# Editing an antibody Fv against an alphaproteobacterial DUF2190 family protein

A lone aspartate supplies the only charge in a site otherwise rich in threonine, serine and glycine. It lies on a strand of the target, a DUF2190 family protein from Alphaproteobacteria, and faces a designed antibody Fv. All structures here, and whether each edit helps or harms binding, are computed predictions that no measurement has confirmed.

Target sequence: MAATHFSGPVQAGTKKDADQTGAANIGSVLLTQTLTLTQNGTTAVTAAFVLPANSQIVGFNVDTVTAWNSGTSDTLTIGTAAAGSQYVGGVSVATAARAAISYTAAELLAMSNIGVNTTVDVTVTPVGTAATAGTTIVTIEYIQAAQ

Starting Fv: VH: DVQLQESGPSLVKPSQTLSLTCSVTGDSITNDYWSWIRKFPGNRLEYMGYVQDEERIYYNPSLKSRISITRDTSKNQYYLDLNSVTTEDTATYYCANRELNYWGQGTLVTVSA VL: DIVLTQSPATLSVTPGNSVSLSCRASQSVIFLLHWYQQKSHESPRLLIKYIHQRESGIPSRFSGSGSGTDFTLSINSVETEDFGMYFCQQAYEEPVTFGGGTKLEIK

The predicted pose of the binder on its target:
Amino acid sequence: MAATHFSGPVQAGTKKDADQTGAANIGSVLLTQTLTLTQNGTTAVTAAFVLPANSQIVGFNVDTVTAWNSGTSDTLTIGTAAAGSQYVGGVSVATAARAAISYTAAELLAMSNIGVNTTVDVTVTPVGTAATAGTTIVTIEYIQAAQ
Amino acid sequence: DVQLQESGPSLVKPSQTLSLTCSVTGDSITNDYWSWIRKFPGNRLEYMGYVQDEERIYYNPSLKSRISITRDTSKNQYYLDLNSVTTEDTATYYCANRELNYWGQGTLVTVSA
Amino acid sequence: DIVLTQSPATLSVTPGNSVSLSCRASQSVIFLLHWYQQKSHESPRLLIKYIHQRESGIPSRFSGSGSGTDFTLSINSVETEDFGMYFCQQAYEEPVTFGGGTKLEIK
Repeated sequence: MAATHFSGPVQAGTKKDADQTGAANIGSVLLTQTLTLTQNGTTAVTAAFVLPANSQIVGFNVDTVTAWNSGTSDTLTIGTAAAGSQYVGGVSVATAARAAISYTAAELLAMSNIGVNTTVDVTVTPVGTAATAGTTIVTIEYIQAAQ
Repeated sequence: DVQLQESGPSLVKPSQTLSLTCSVTGDSITNDYWSWIRKFPGNRLEYMGYVQDEERIYYNPSLKSRISITRDTSKNQYYLDLNSVTTEDTATYYCANRELNYWGQGTLVTVSA
Repeated sequence: DIVLTQSPATLSVTPGNSVSLSCRASQSVIFLLHWYQQKSHESPRLLIKYIHQRESGIPSRFSGSGSGTDFTLSINSVETEDFGMYFCQQAYEEPVTFGGGTKLEIK
């Protein structure tokens, strides 16, 4: 029989005294989730991460395993709703590679302050002739504060 | 790196067919969609259409009855045929890939009597 | 078709000064708006994709902004090599369309 045992109360962070006020240090857990998106012809494909309130997004990996082959474009965004771009605005998934992602100041602000319980929606938007191939794996890294 | 090069006649008479070839190196033409774009005197750009295979072809409606884009995978080339040309088809013609980040050098085609 | 209207048609600038070029779409193109440079006797060169993402090898003095229907290309401290034509392009619906262009020339 295997068990994880803690010899006393578990507190994430450096604050341990009950009477301390104004504490700035709060313990956190670093987590990841992964989604796979597969082409659906001319139809946009959306999948979602579900994050608890007050999570902070560290970043995303967007790894295209099989290049998407719509006629005009295949573009991935990540935001607060389908086809939203609050976190990641436009990366091509037309090449089988890890996308280079640069965040704007507004995107970084949105990632640091997700607010209430939020889905993080990943969408691939095709344009043009229907895709017959395409697979992309998206990984989110996020910080979840202890409460 | 993908490289594209247009070739074909520089002068075509009115009512004839303008025929151009794009030679692609550095990638197989089966791996992408391939486009034709033209630039008119006065710097107006017009997207003409794309091809990947016989079922994945697009033609700009402005050209629909006059344009044909085809490919030859054994030569790694794709082609533009524009029928019934007029002097208004005088332009520099470019080939490019789907995302329009690789372009040929362009070839000026003049339509005149 | 989506019409992209660029203004001004010609922009004269002394090297070292900064400029902004406007592109307005007849309907929203969401984030699918790109910018190209074309110098004399050259083919178009992709500068910026998806409104603000510089292509590899493009100097940091180029930046893009905007959303929906109104977009701007900014060039901080214009250099002599920057003179030429600039086009915006949408990939939101077929056919792909380009703006009428802005010519950047020496004052």

The prefixes H: and L: mark the binder's heavy and light chains, and target residues carry no prefix. Numbering is sequential along each chain. Each variant is made from, and compared with, the best design so far, called the incumbent.

## 1. L:L32R

L:L32R gives a poorer predicted binder. The CDR-L1 leucine rests against T75, whereas arginine reaches to T125, and H:Y50 loses a hydrogen bond to T129. A long, charged side chain probably suits this uncharged patch badly.

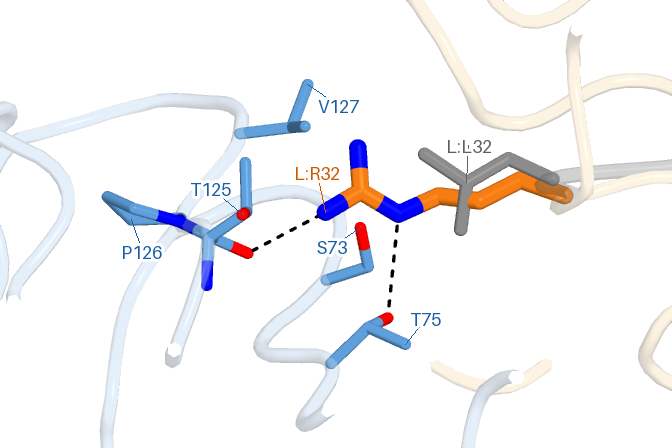
L:L32R near T75 and T125, with the old side chain gray, the new one orange and target residues blue. The close-ups each come from a single predicted structure, whose polar contacts are dashed; only those that persist from model to model count as bonds in the text.

## 2. H:R98E

With H:R98E, the design is a far poorer predicted binder. The CDR-H3 arginine forms a salt bridge with D74, hydrogen-bonds to the backbone of W68 and S70, and lies along S70, G71 and T72. The variant cannot be placed reliably on the target, so its contacts are unknown. Glutamate cannot donate those hydrogen bonds and would presumably repel D74.

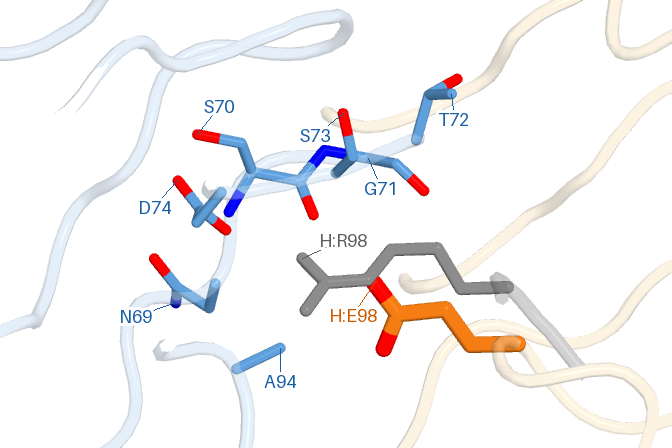
H:R98E beside the target stretch from N69 to D74.

## 3. H:Y50F + L:H52R

H:Y50F + L:H52R is about as good a predicted binder as the incumbent, which stays. Without its hydroxyl, the CDR-H2 ring keeps G71 but loses its packing and hydrogen bonds with T129. In CDR-L2, arginine retains the histidine's contact with T104 and adds a salt bridge to E107 and a hydrogen bond to the S85 backbone. Loss and gain may cancel, though neither edit is tested alone.

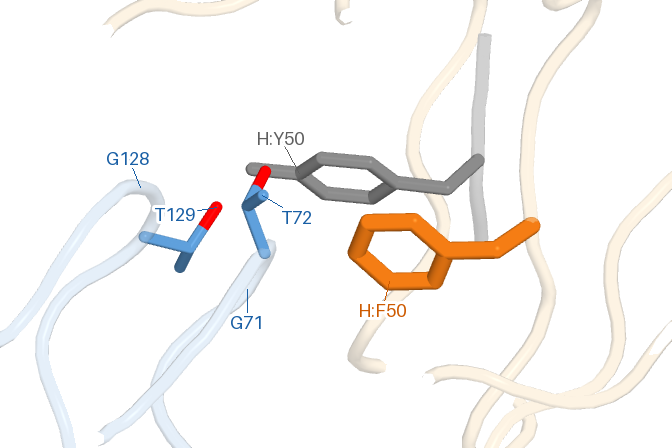
H:Y50F near G71 and T129.

## 4. L:F31Y

L:F31Y makes neither a better nor a poorer predicted binder and is not kept. Either ring at this CDR-L1 position covers T75, T77 and G90, and the added hydroxyl finds no hydrogen-bond partner on the target.

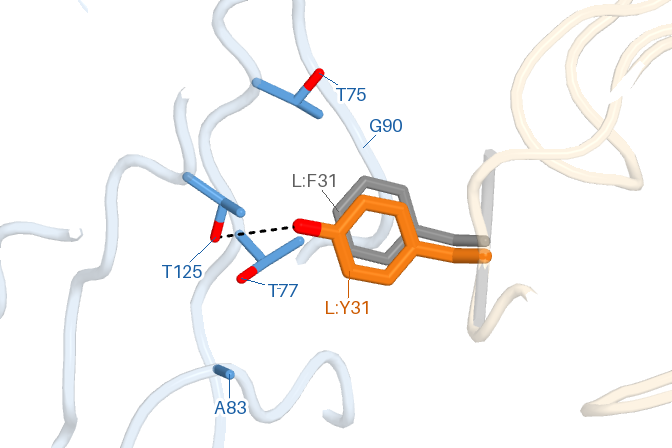
L:F31Y facing T75, T77 and G90.

## 5. H:Y33A + L:F31I

H:Y33A + L:F31I is a better predicted binder and becomes the incumbent. In CDR-H1, tyrosine covers N69, S70, G71 and T129 and bonds to the N69 backbone, while alanine only grazes G71. H:Q52 now hydrogen-bonds to that backbone and to T129, perhaps using the vacated space, although H:Y50 loses a bond to T129.

L:I31 keeps T77 and trades T75 and G90 for G89, and L:Y50 gains a bond to the S92 backbone. The benefit cannot be assigned to either edit alone.

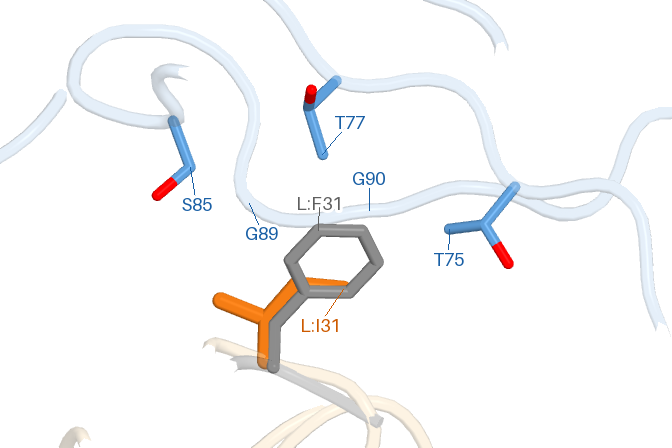
L:F31I among T75, T77, G89 and G90.

## 6. H:R98P + L:A91D

A poorer predicted binder results from H:R98P + L:A91D. Proline makes no lasting target contact, so the D74 salt bridge and the bonds to the W68 and S70 backbone disappear. H:E99 also lets go of S92. In CDR-L3, where alanine only skims the target, L:D91 gains a backbone hydrogen bond with S73. This seems too little to replace the arginine, and the added acid may carry its own cost.

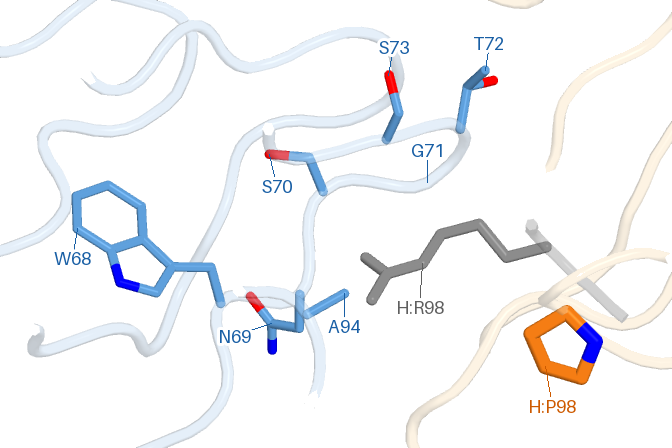
H:R98P alongside target residues W68 to S73.

## 7. H:A33I + H:Q52N

H:A33I + H:Q52N yields a better predicted binder, and both edits are carried forward. Isoleucine sits against N69 and G71, restoring packing that alanine lacks. Asparagine keeps the glutamine's bond to the N69 backbone but gives up T129. Nearby, H:Y50 recovers its lost bond to T129, and H:R56 packs against and hydrogen-bonds to T132. A medium hydrophobic group beside a shorter amide may let CDR-H2 settle more closely on these target loops.

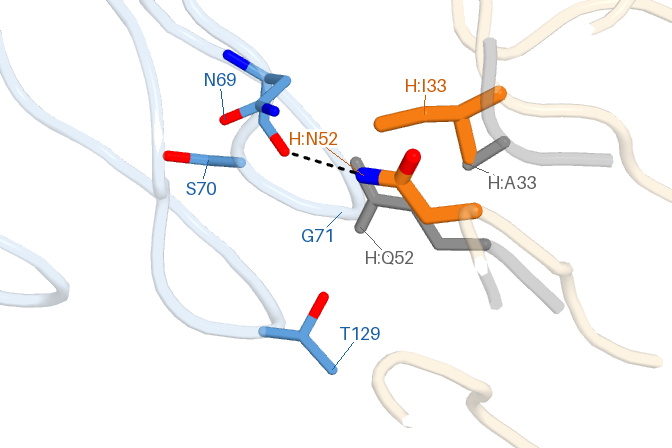
H:A33I + H:Q52N near N69, S70, G71 and T129.

## 8. H:R56Q + L:V96N

The variant H:R56Q + L:V96N is a poorer predicted binder. Glutamine preserves the CDR-H2 arginine's bonds to the N69 and A130 backbone, but engages T129 in place of T132, and H:N52 loses its bond to N69. In CDR-L3, valine and asparagine alike only brush T72. The contacts suggest that arginine's reach matters, without excluding a cost from the light-chain edit.

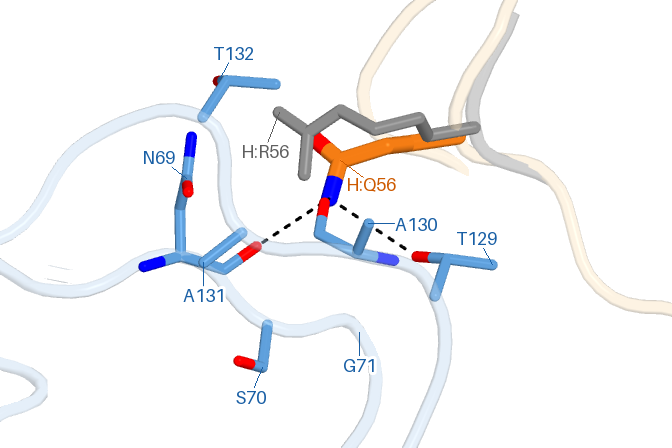
H:R56Q with N69, T129, A130 and T132.

## 9. H:I33M + L:I31R

H:I33M + L:I31R produces a far poorer predicted binder. Methionine adds S70 to the contacts with N69 and G71. L:R31 packs against G89 and bonds to its backbone, where isoleucine touches only lightly. Against these local gains, the bonds from H:N52 to N69 and from H:R56 to T132 vanish, and H:R98 leaves G71. The longer side chains may disturb their neighbours, but the contacts do not fully explain so large a drop.

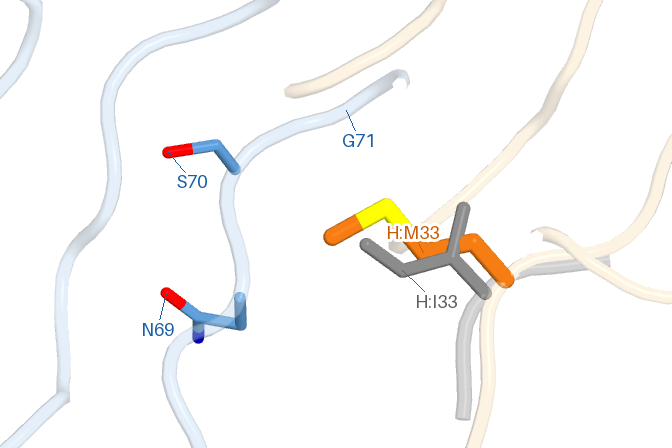
H:I33M beside N69, S70 and G71.

## 10. L:A91Y + L:E93S

With L:A91Y + L:E93S, both in CDR-L3, the Fv is a poorer predicted binder. Tyrosine presses on T72 and S73, which alanine scarcely reaches, while serine loses the glutamate's faint contact with V127. These changes offer no clear reason for the decline.

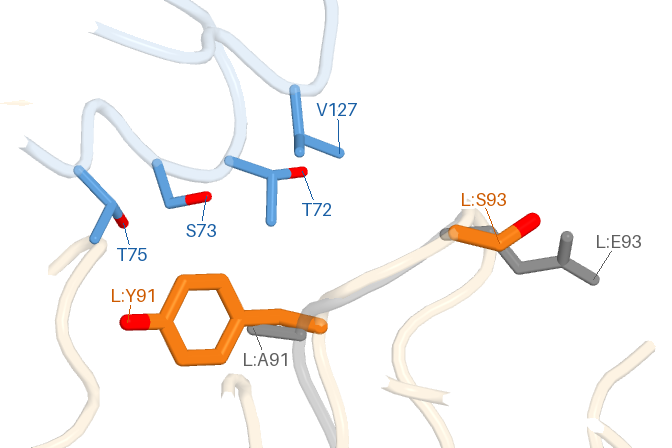
L:A91Y + L:E93S near T72, S73 and V127.

## 11. L:I30T

L:I30T is a better predicted binder and takes over as incumbent. Neither side chain at this CDR-L1 position stays in contact with the target. However, the adjacent L:I31 gains packing against T77, and H:R56 gains a hydrogen bond to N69. The effect is probably indirect, perhaps through the way the loop sits.

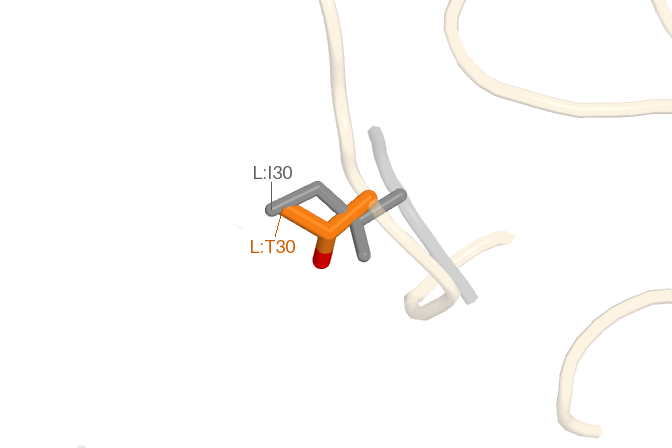
L:I30T, with no target residue close enough to be drawn.

## 12. H:Y50Q + L:Q53T

Combining H:Y50Q + L:Q53T gives a poorer predicted binder. H:Q50 still touches G71 and now bonds to its backbone, but loses the tyrosine's whole hold on T129. In CDR-L2, threonine forfeits the bond to the G90 backbone and merely grazes S102. H:R56 also loses bonds to N69 and T132. Both replacements appear too short to reach the former partners.

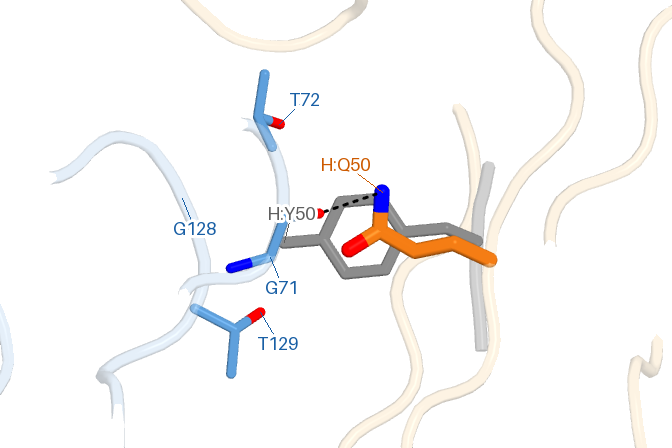
H:Y50Q near G71, G128 and T129.

## 13. L:L32T

L:L32T is a comparable predicted binder, so the incumbent keeps its leucine. Threonine has only a light touch on T75, but L:Y50 gains a hydrogen bond to that residue, while H:R56 loses one to N69. Polar contact with T75 may make up for the reduced packing.

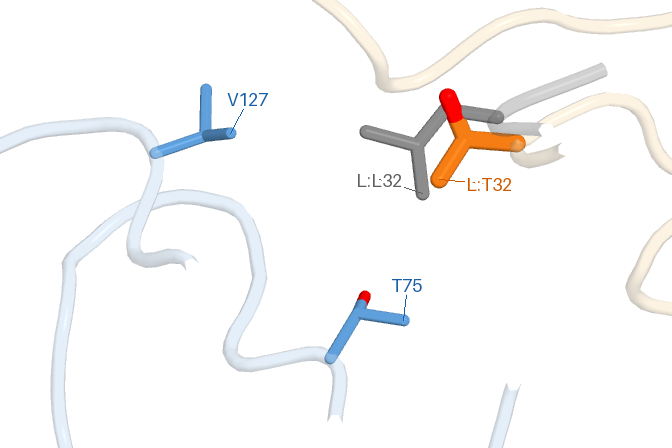
L:L32T beside T75 and V127.

## 14. H:I33Y + H:N52Q

H:I33Y + H:N52Q, which restores the starting heavy chain, is a poorer predicted binder. Tyrosine again covers N69 to G71 and bonds to the N69 backbone, but glutamine finds no stable contact, and H:R56 loses its bonds to N69 and A130. As variant 5 also suggests, the large ring may engage this loop at the expense of CDR-H2.

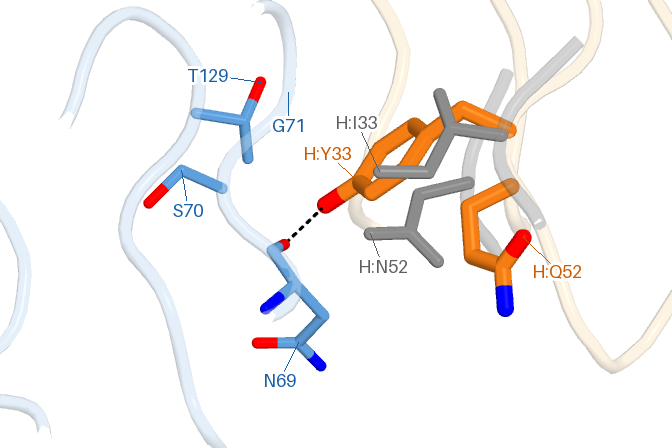
H:I33Y + H:N52Q facing N69, S70, G71 and T129.

## 15. H:N52Q + L:I31F

H:N52Q + L:I31F makes a poorer predicted binder. Glutamine leans on N69 without the asparagine's bond to its backbone. Phenylalanine regains T75 and G90 in place of G89, while H:R56 loses a bond to N69 and H:R98 leaves S73. The result fits a preference for the shorter amide, although the ring could also be responsible.

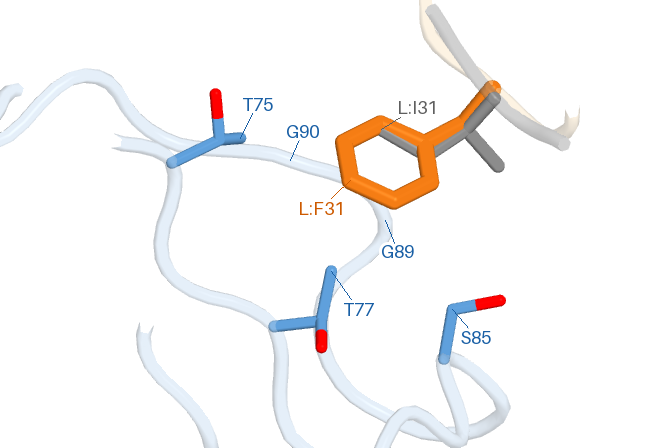
L:I31F among T75, T77, G89 and G90.

## 16. H:E99S + L:L32Q

As a predicted binder, H:E99S + L:L32Q is about level with the incumbent and is not adopted. The CDR-H3 serine drops the glutamate's hydrogen bond to S92 and only just reaches A94. H:R98 shifts from G71 to A94, and H:R56 loses a bond to N69. L:Q32 replaces packing on T75 with a hydrogen bond, which may offset these losses.

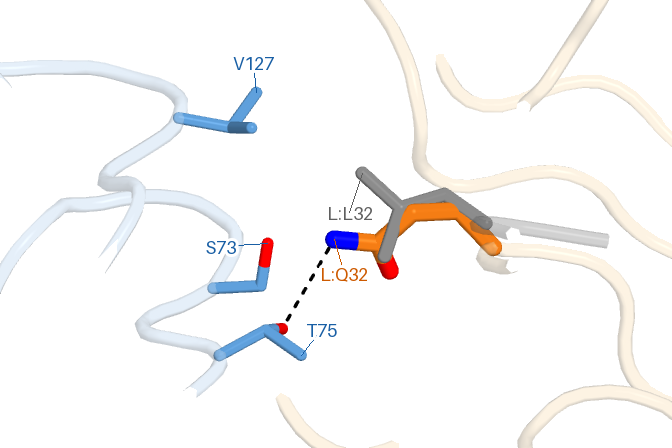
L:L32Q near S73, T75 and V127.

## The final design and what the target favors

The best design is variant 11, which differs from the start by H:Y33I + H:Q52N + L:I30T + L:F31I. It is a far better predicted binder than the starting Fv, and its interface is modelled with confidence.

Final Fv: VH: DVQLQESGPSLVKPSQTLSLTCSVTGDSITNDIWSWIRKFPGNRLEYMGYVNDEERIYYNPSLKSRISITRDTSKNQYYLDLNSVTTEDTATYYCANRELNYWGQGTLVTVSA VL: DIVLTQSPATLSVTPGNSVSLSCRASQSVTILLHWYQQKSHESPRLLIKYIHQRESGIPSRFSGSGSGTDFTLSINSVETEDFGMYFCQQAYEEPVTFGGGTKLEIK

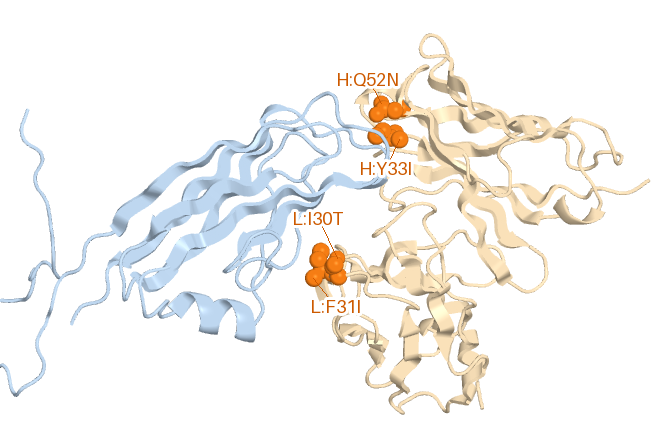
The whole final complex, with the target pale blue, the binder pale orange and side chains that differ from the start as orange spheres.

The predictions favor an arginine at H:98 that pairs with D74 and bonds to the backbone of W68 and S70. Around it, they favor side chains that together engage the N69 and T129 loops, whose small residues leave backbone accessible. These are a medium, branched hydrophobe at H:33, tyrosine at H:50, a short amide at H:52 and an arginine at H:56 that reaches T132. Most of these preferences are inferred from paired edits.

On the light chain, the favored design has isoleucine at L:31 against T77 and G89, with threonine beside it at L:30. L:Y50, L:H52, L:Q53 and L:E94 complete the contact surface. Position L:32 appears to accept leucine or a neutral polar side chain facing T75.

The predictions argue against replacing H:R98, above all with an acid, and against arginine at L:32. With less certainty, they also disfavor large rings at H:33, L:31 and L:91, and methionine at H:33 combined with arginine at L:31. On this target, a side chain that gains contacts of its own can still belong to a poorer predicted binder when its neighbours lose their hydrogen bonds.